The starting design was a nanobody directed at an Ig-like domain-containing protein from Streptomyces. All structures and binding outcomes described here were computed, not measured.

Target: MLTAARTGTKGAAAAVLAAGLLLSPGFTSSARAADSAPCTPDRNYPGTFLCRIWGSNVNLRSAPDPHAPVSATSPAGGVLRVQCQVRGGRATYGDYWHTWWVKTPAVGMAKSAYMSEIFLVGGGNDEPDSGLPNC

Starting nanobody: QVQLQESGGGLVQAGGSLRLSCAASGSNFSIRIMGWYRQAPGKQRELLASIFGNGFTEYADSVKDRFTISRDNAKNTVYLQINSLKPEDTAVYYCNSRDPKYTGSDYDYWGQGTQVTVSS

The two are predicted to dock like this:
């Protein structure tokens, strides 16, 4: 189980600009927008979305609750296909916490599972992903 | 709270290679998004590569066939292998550490840089 603490701010303080002597051409602007990296529609599988995740072997659970049984783990490669998001039990990990969960689509004989939104890149604590519909 | 120290720069002949290292102090290295940037005299600083704690990597198009980013979470160190060096690669190379969830001065950190000079 993960424990998170509140971090005081979401988004850049003026000090990002002090470190922002890094305004190079290329990827610099994209990297600074990490807290606004919503899940995006998957053109190959309509009705689903691709979410960038930052953890390894992250638990996928049978219900959107940190006490629900683990039914799978996140795939390698740092991307998870999801269907929607739902509010559920409060999960914690270090200083991070969330009550929102993403739901994976059922595929063949594999049932839907749920991952805490703690592990979505960006978004801070307890804000739902702006790119996902509610379940 | 996070301090970063680059090393491994120096003078190298065109066509040569260098391996840059960035040692990180502070907690939670394994979850940080680490990156390498460079800045040549008179030019803006540019992102070259980034690597997530889970190993996922991204590269600038200009370098993706010559540069390789990697990390060793046990040593709190990120590396940039730079191959087939050209005089145009001459720059100060900087290491960067970012939080996967938050941005701002309390979450983003920079090293002091290491000079790479490529002679013809």
């Amino acid at each position: 189980m993960l424990t998170a603490a509140r971090t005081g701010t979401k988004g850049a303080a003026a000090a990002v600009l002090a470190a922002g002597l890094l305004l190079s051409p290329g990827f610099t602007s994209s990297a600074r927008a990490a807290d606004s990296a919503p899940c995006t529609p998957d053109r190959n599988y309509p009705g689903t979305f691709l979410c960038r995740i930052w953890g390894s072997n992250v638990n996928l659970r049978s219900a959107p609750d940190p006490h629900a049984p683990v039914s799978a783990t996140s795939p390698a490669g740092g991307v998870l296909r999801v269907q929607c998001q739902v509010r559920g039990g409060r999960a914690t990990y270090g200083d991070y916490w969330h009550t929102w969960w993403v739901k994976t689509p059922a595929v063949g004989m594999a049932k839907s599972a749920y991952m805490s939104e703690i592990f979505l890149v960006g978004g801070g604590n307890d804000e739902p992903d702006s790119g996902l519909p509610n379940c | 709270q996070v301090q970063l120290q680059e090393s491994g720069g120096g003078l190298v002949q065109a066509g040569g290679s260098l391996r840059l290292s960035c040692a990180a102090s502070g907690s939670n290295f394994s979850i940080r998004i680490m990156g390498w940037y460079r800045q040549a005299p008179g030019k803006q600083r540019e992102l070259l590569a980034s690597i997530f704690g889970n190993g996922f990597t991204e590269y600038a198009d200009s370098v993706k066939d010559r540069f390789t980013i990697s990390r060793d979470n046990a040593k709190n160190t990120v590396y940039l292998q730079i191959n087939s060096l050209k005089p145009e690669d001459t720059a100060v190379y900087y290491c960067n550490s970012r939080d996967p969830k938050y941005t701002g001065s309390d979450y983003d950190y920079w090293g002091q840089g290491t000079q790479v000079t490529v002679s013809s």

Numbering is sequential along each chain. In the binder's CDR2, Phe52, Phe56 and Glu58 gathered around target Arg52, while Asn54 hydrogen-bonded to the nearby target backbone. In CDR3, Asp99 through Tyr102 covered target Trp54, Tyr96 and much of the stretch from Glu117 to Asn125. Ile31 of CDR1 also met the two target aromatics, and framework residues rested on target Leu22.

## Trial 1: R98V + G104I

Introducing R98V + G104I gave much looser predicted binding. Neither original residue had touched the target steadily, so contacts did not explain why the variant could not be placed reliably. The starting design remained the parent sequence.

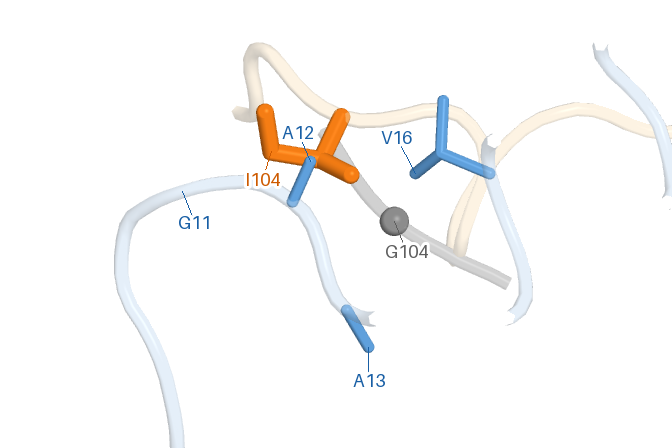
G104I overlaid on the earlier pose near target Ala12, Ala13 and Val16, with the old side chain gray, the new orange and target residues blue. These views use one predicted model apiece and draw its polar contacts as dashes; the description keeps to bonds found in a majority of the models.

## Trial 2: F52Y + R98K

The binder bearing F52Y + R98K was predicted to outperform the parent sequence, and replaced it. Tyr52 preserved the ring packing against target Arg52 and Val121 and added a hydrogen bond to Arg52. Lys98 made no lasting contact, but the pose shifted, and neither edit could be credited separately.

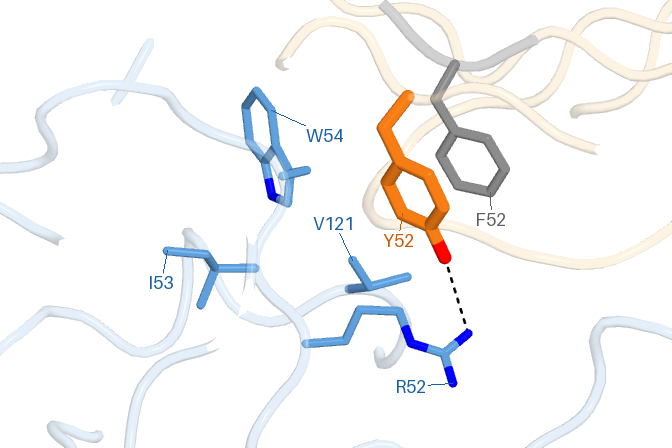
F52Y beside target Arg52, Trp54 and Val121.

## Trial 3: N54Q + D99G

For N54Q + D99G, the prediction was a loss in affinity. The longer Gln54 kept the hydrogen bond to the target backbone at Ile53 but lost that at Gly55. Gly99 gave up aspartate's bond to target Tyr96, and binder Tyr102 lost its hold on Tyr96, Gly124 and Asn125.

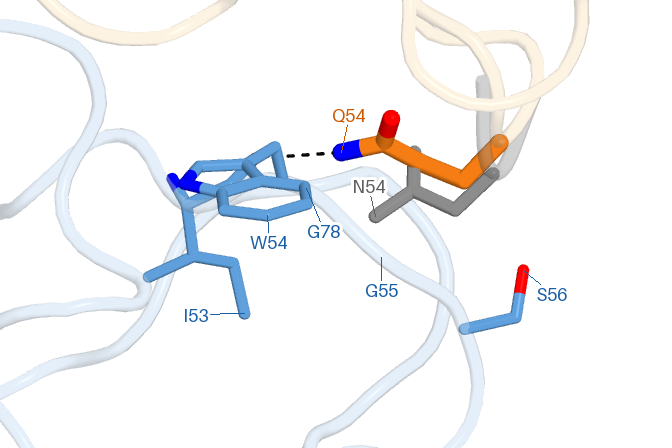
N54Q beside target Ile53, Gly55 and Gly78.

## Trial 4: E58D

The E58D variant was predicted to bind about as well as the parent sequence and was not retained. The shorter acid lost its salt bridge to target Arg52. A new hydrogen bond from binder Tyr102 to the backbone of target Asp95 may have compensated.

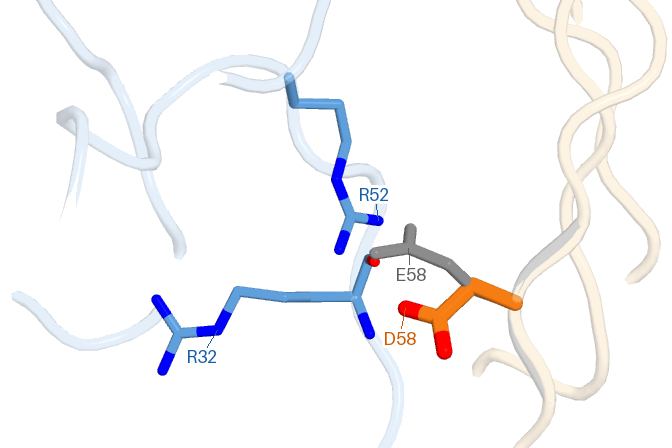
E58D near target Arg32 and Arg52, with the old binder overlaid on the new pose.

## Trial 5: P100I + K101T

P100I + K101T rendered the modelled binder far less potent, with no dependable pose. Pro100 had lain against target Trp54, and Lys101 had hydrogen-bonded to the target backbone at Glu117, Leu120 and Gly122. Threonine lacks lysine's reach and charge, although either edit could have caused the loss.

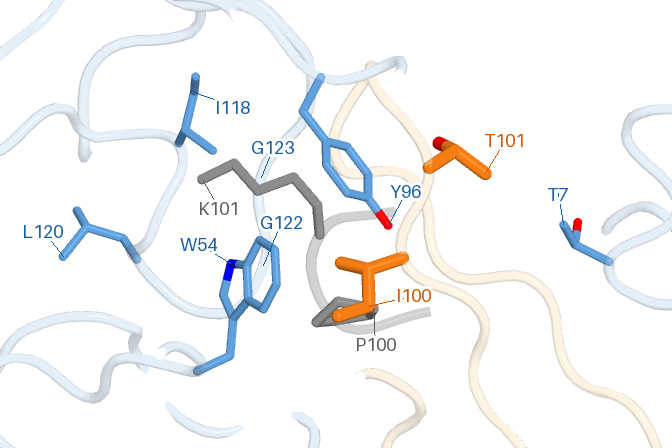
P100I + K101T overlaid on the earlier pose near target Trp54, Tyr96 and Gly122.

## Trial 6: Y52Q + E58H

Y52Q + E58H left the nanobody a much weaker predicted binder, of uncertain placement. The pair removed both an aromatic ring and a negative charge from beside target Arg52, probably depriving its flat, cationic group of suitable partners.

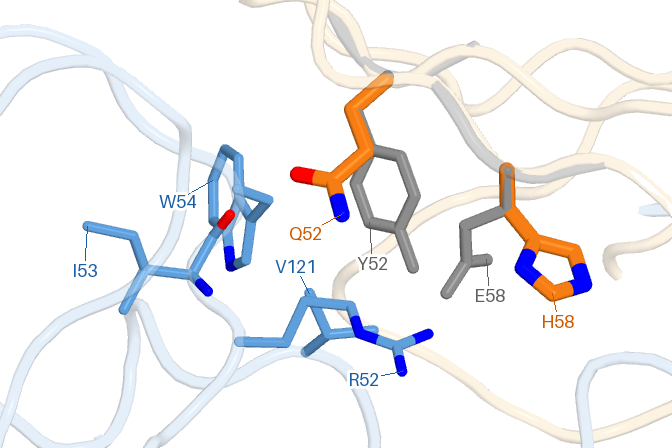
Y52Q + E58H overlaid on the earlier pose near target Arg52 and Val121.

## Trial 7: M34N

With M34N introduced, predicted binding held steady. Neither side chain at this CDR1 position engaged the target consistently. A shifted pose gave binder Asn54 and Phe56 extra packing without evident benefit, and the edit was not kept.

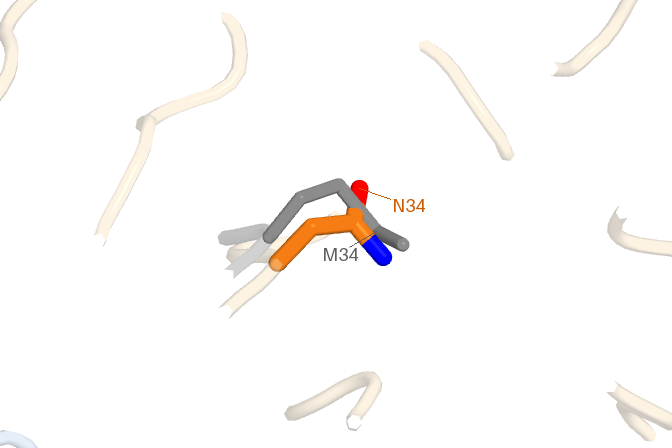
M34N, with no target residue close enough to draw.

## Trial 8: Y102G + S105Y

The binder bearing Y102G + S105Y underperformed the parent sequence in the model. Tyr105 took over the packing on target Tyr96, Gly124 and Asn125 and hydrogen-bonded to Asn125, much as Tyr102 had. Similar contacts were therefore not enough, perhaps because glycine loosened CDR3.

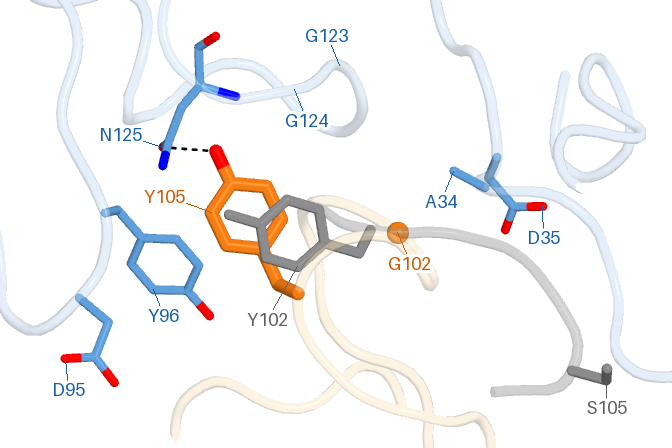
Y102G + S105Y near target Tyr96 and Asn125, with the old binder overlaid on the new pose.

## Trial 9: P100L

The computed verdict on P100L was a large loss in affinity, with no reliable pose. Proline had packed against target Trp54 and formed a backbone hydrogen bond with Gly122. Its ring probably held CDR3 in shape, which neither leucine nor the earlier isoleucine could do through hydrophobicity alone.

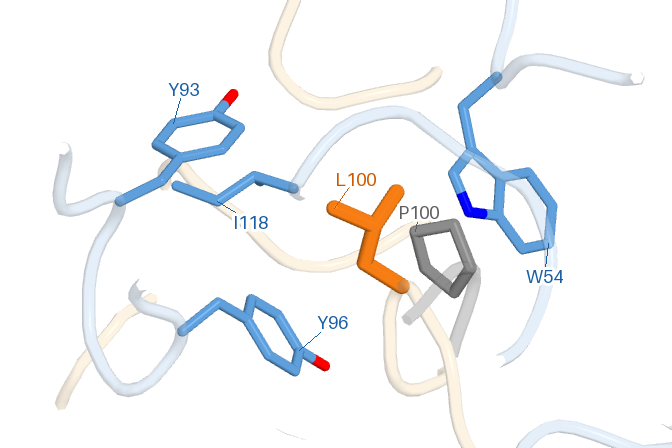
P100L beside target Trp54, Tyr96 and Ile118.

## Trial 10: R32Y + F56G

The R32Y + F56G variant was predicted to bind far worse, and its position was unresolved. Binder Arg32 in CDR1 had made no persistent contact, whereas Phe56 had leaned on target Arg52. This trial could not separate loss of that ring from an indirect effect in CDR1.

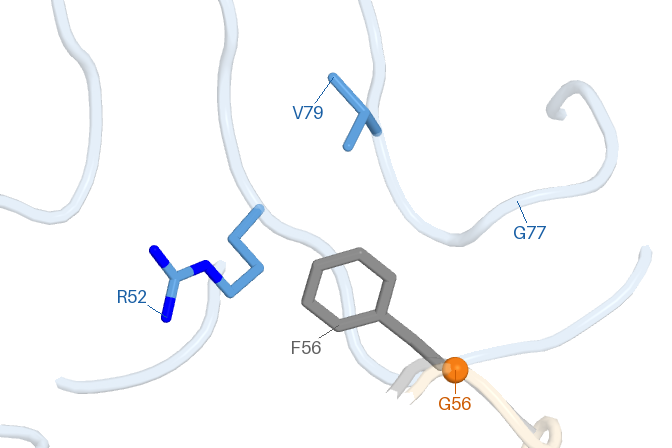
F56G overlaid on the earlier pose near target Arg52, Gly77 and Val79.

## Trial 11: E58D + D106S

E58D + D106S rendered the binder more potent in the prediction, and both edits entered the parent sequence. This time Asp58 formed the salt bridge to target Arg52, and binder Tyr102 gained a hydrogen bond to the backbone of target Asn125. Because E58D alone had been neutral, D106S appeared to matter, alone or in combination. Its effect was presumably indirect, since this CDR3 position had no stable contact before or after.

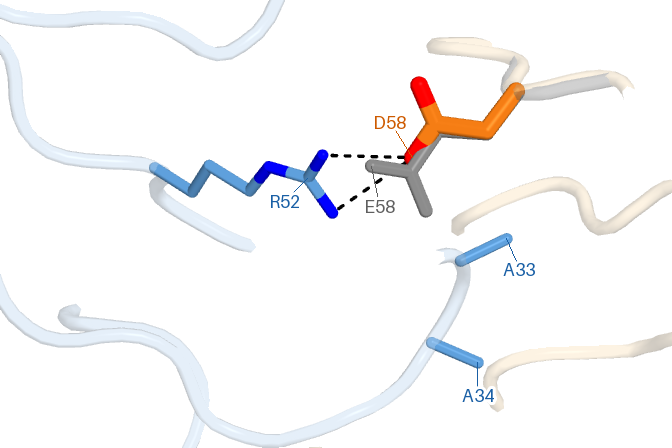
E58D near target Ala34 and Arg52, with the old binder overlaid on the new pose.

## Trial 12: Y52F + D99P

Y52F + D99P left a weaker predicted binder. Phe52 still packed against the target but lacked the hydroxyl to bond with Arg52, while Pro99 only grazed target Tyr96, to which aspartate had hydrogen-bonded. Binder Ile31 and Lys101 also lost contacts as the pose moved.

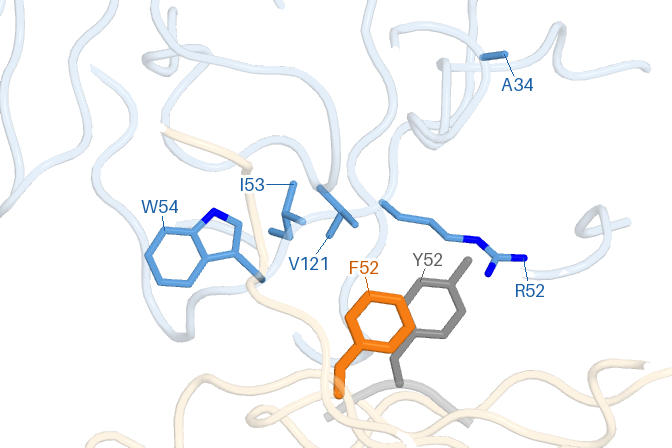
Y52F beside target Arg52, Trp54 and Val121.

## Trial 13: I33F + D99E

Introducing I33F + D99E loosened predicted binding greatly and yielded no trustworthy pose. Ile33 in CDR1 had only brushed target Val121, while Asp99 had bonded to target Tyr96. Both replacements were larger, so crowding or a misplaced carboxylate was plausible.

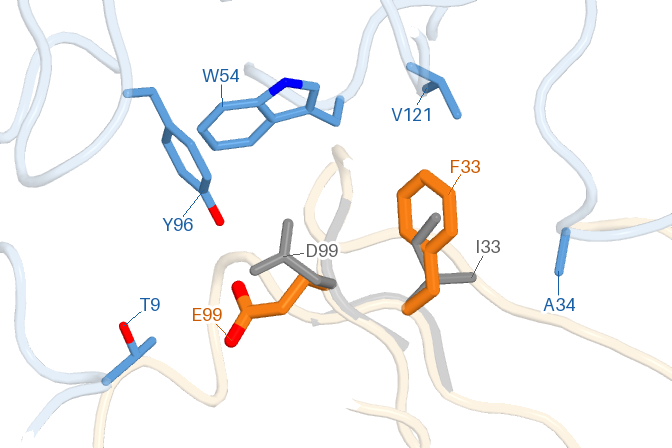
I33F + D99E overlaid on the earlier pose near target Trp54, Tyr96 and Val121.

## Trial 14: T103Y

The binder bearing T103Y was predicted to fall short of the parent sequence. Tyrosine packed against target Asp35, which threonine had scarcely reached, but binder Lys101 lost its contact with target Trp54 and hydrogen bonds to Ile118 and Gly123. That rearrangement may have outweighed the packing gained.

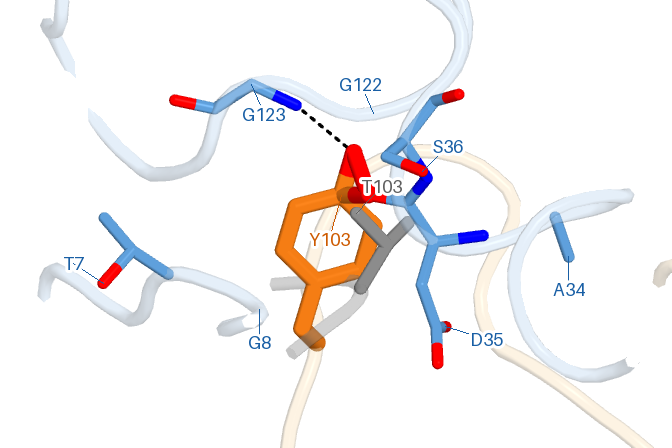
T103Y beside target Asp35, Ser36 and Gly122.

## Trial 15: F56G

For F56G, the prediction was a gain in affinity, and the edit was carried forward. Removing the ring from against target Gly77 shifted the pose: binder Pro100 met target Tyr96, Tyr102 bonded to the Asp95 backbone, and Thr103 reached Asp35. Better seating of CDR3 may have offset the hydrogen bonds lost, including that from Tyr52 to target Arg52. The result cast suspicion on R32Y in trial 10, although the parent sequence had since changed.

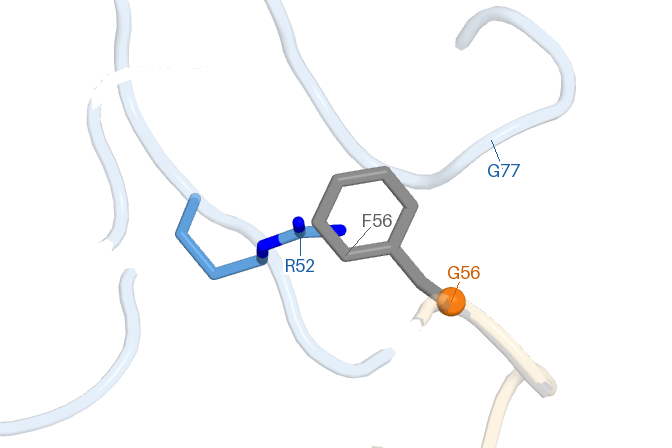
F56G near target Arg52 and Gly77, with the old binder overlaid on the new pose.

## Trial 16: Y52D + G104T

The Y52D + G104T variant bound far worse in the model and adopted a different pose. Asp52 lost the ring's contacts with target Arg52 and Val121, suggesting that charge could not replace aromatic packing. Thr104 in CDR3 gained a backbone hydrogen bond with target Asp35, which glycine had only skimmed, but may also have distorted the loop.

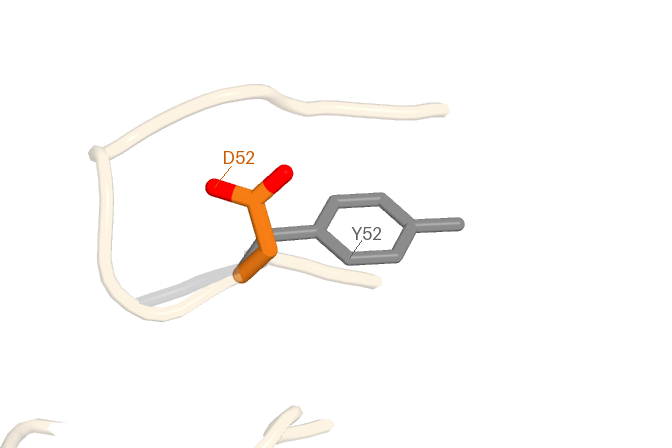
Y52D, with the old binder overlaid on the new pose and no target residue close enough to draw.

## Trial 17: N54S + D58P

N54S + D58P rendered predicted binding far weaker, with no well-defined pose. Serine was probably too short to bridge the target backbone at Ile53 and Gly55 as asparagine had. Proline removed the charge paired with target Arg52 and may have strained CDR2.

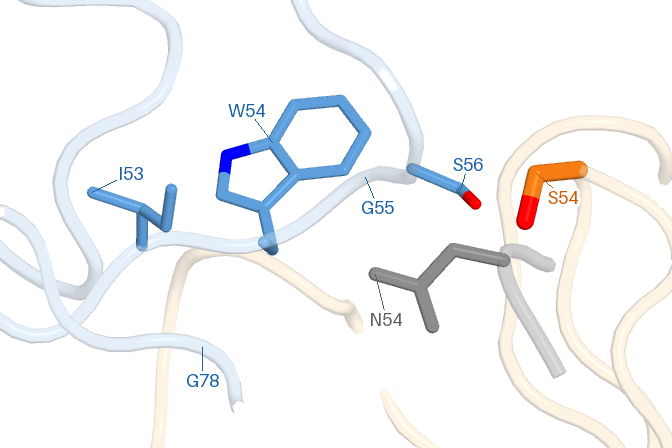
N54S beside target Ile53, Trp54 and Gly55.

## The final design and the target's preferences

The best design came from trial 15 and carried F52Y + F56G + E58D + R98K + D106S. It was predicted to bind far better than the start, through a confidently modelled interface.

Final nanobody: QVQLQESGGGLVQAGGSLRLSCAASGSNFSIRIMGWYRQAPGKQRELLASIYGNGGTDYADSVKDRFTISRDNAKNTVYLQINSLKPEDTAVYYCNSKDPKYTGSSYDYWGQGTQVTVSS

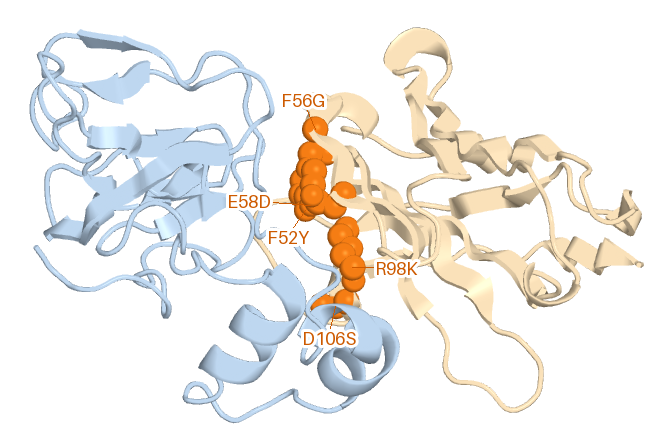
The final complex, with the target pale blue, the binder pale orange and side chains that differ from the start as orange spheres.

The predictions favored an intact CDR3 core: a short acid at 99 for target Tyr96, proline at 100 against Trp54 and Tyr96, lysine at 101 reaching the backbone between Glu117 and Gly122, and tyrosine at 102 beside Asn125. Of these, only Pro100 was tested alone. Binder Lys98 ended in a salt bridge with target Asp35, while binder Asp108 lay near the same acid, a possible repulsion left untested.

In CDR2, they favored an aromatic ring at 52 and an acid at 58 around target Arg52, asparagine at 54 for the exposed target backbone and, in the final background, glycine at 56. They disfavored replacing Pro100, placing tyrosine at 103, and pairs of edits that removed the ring at 52 or altered Asn54, Asp99 or Gly104. Lack of contact did not make positions safe to edit, and added contacts did not reliably improve predicted binding.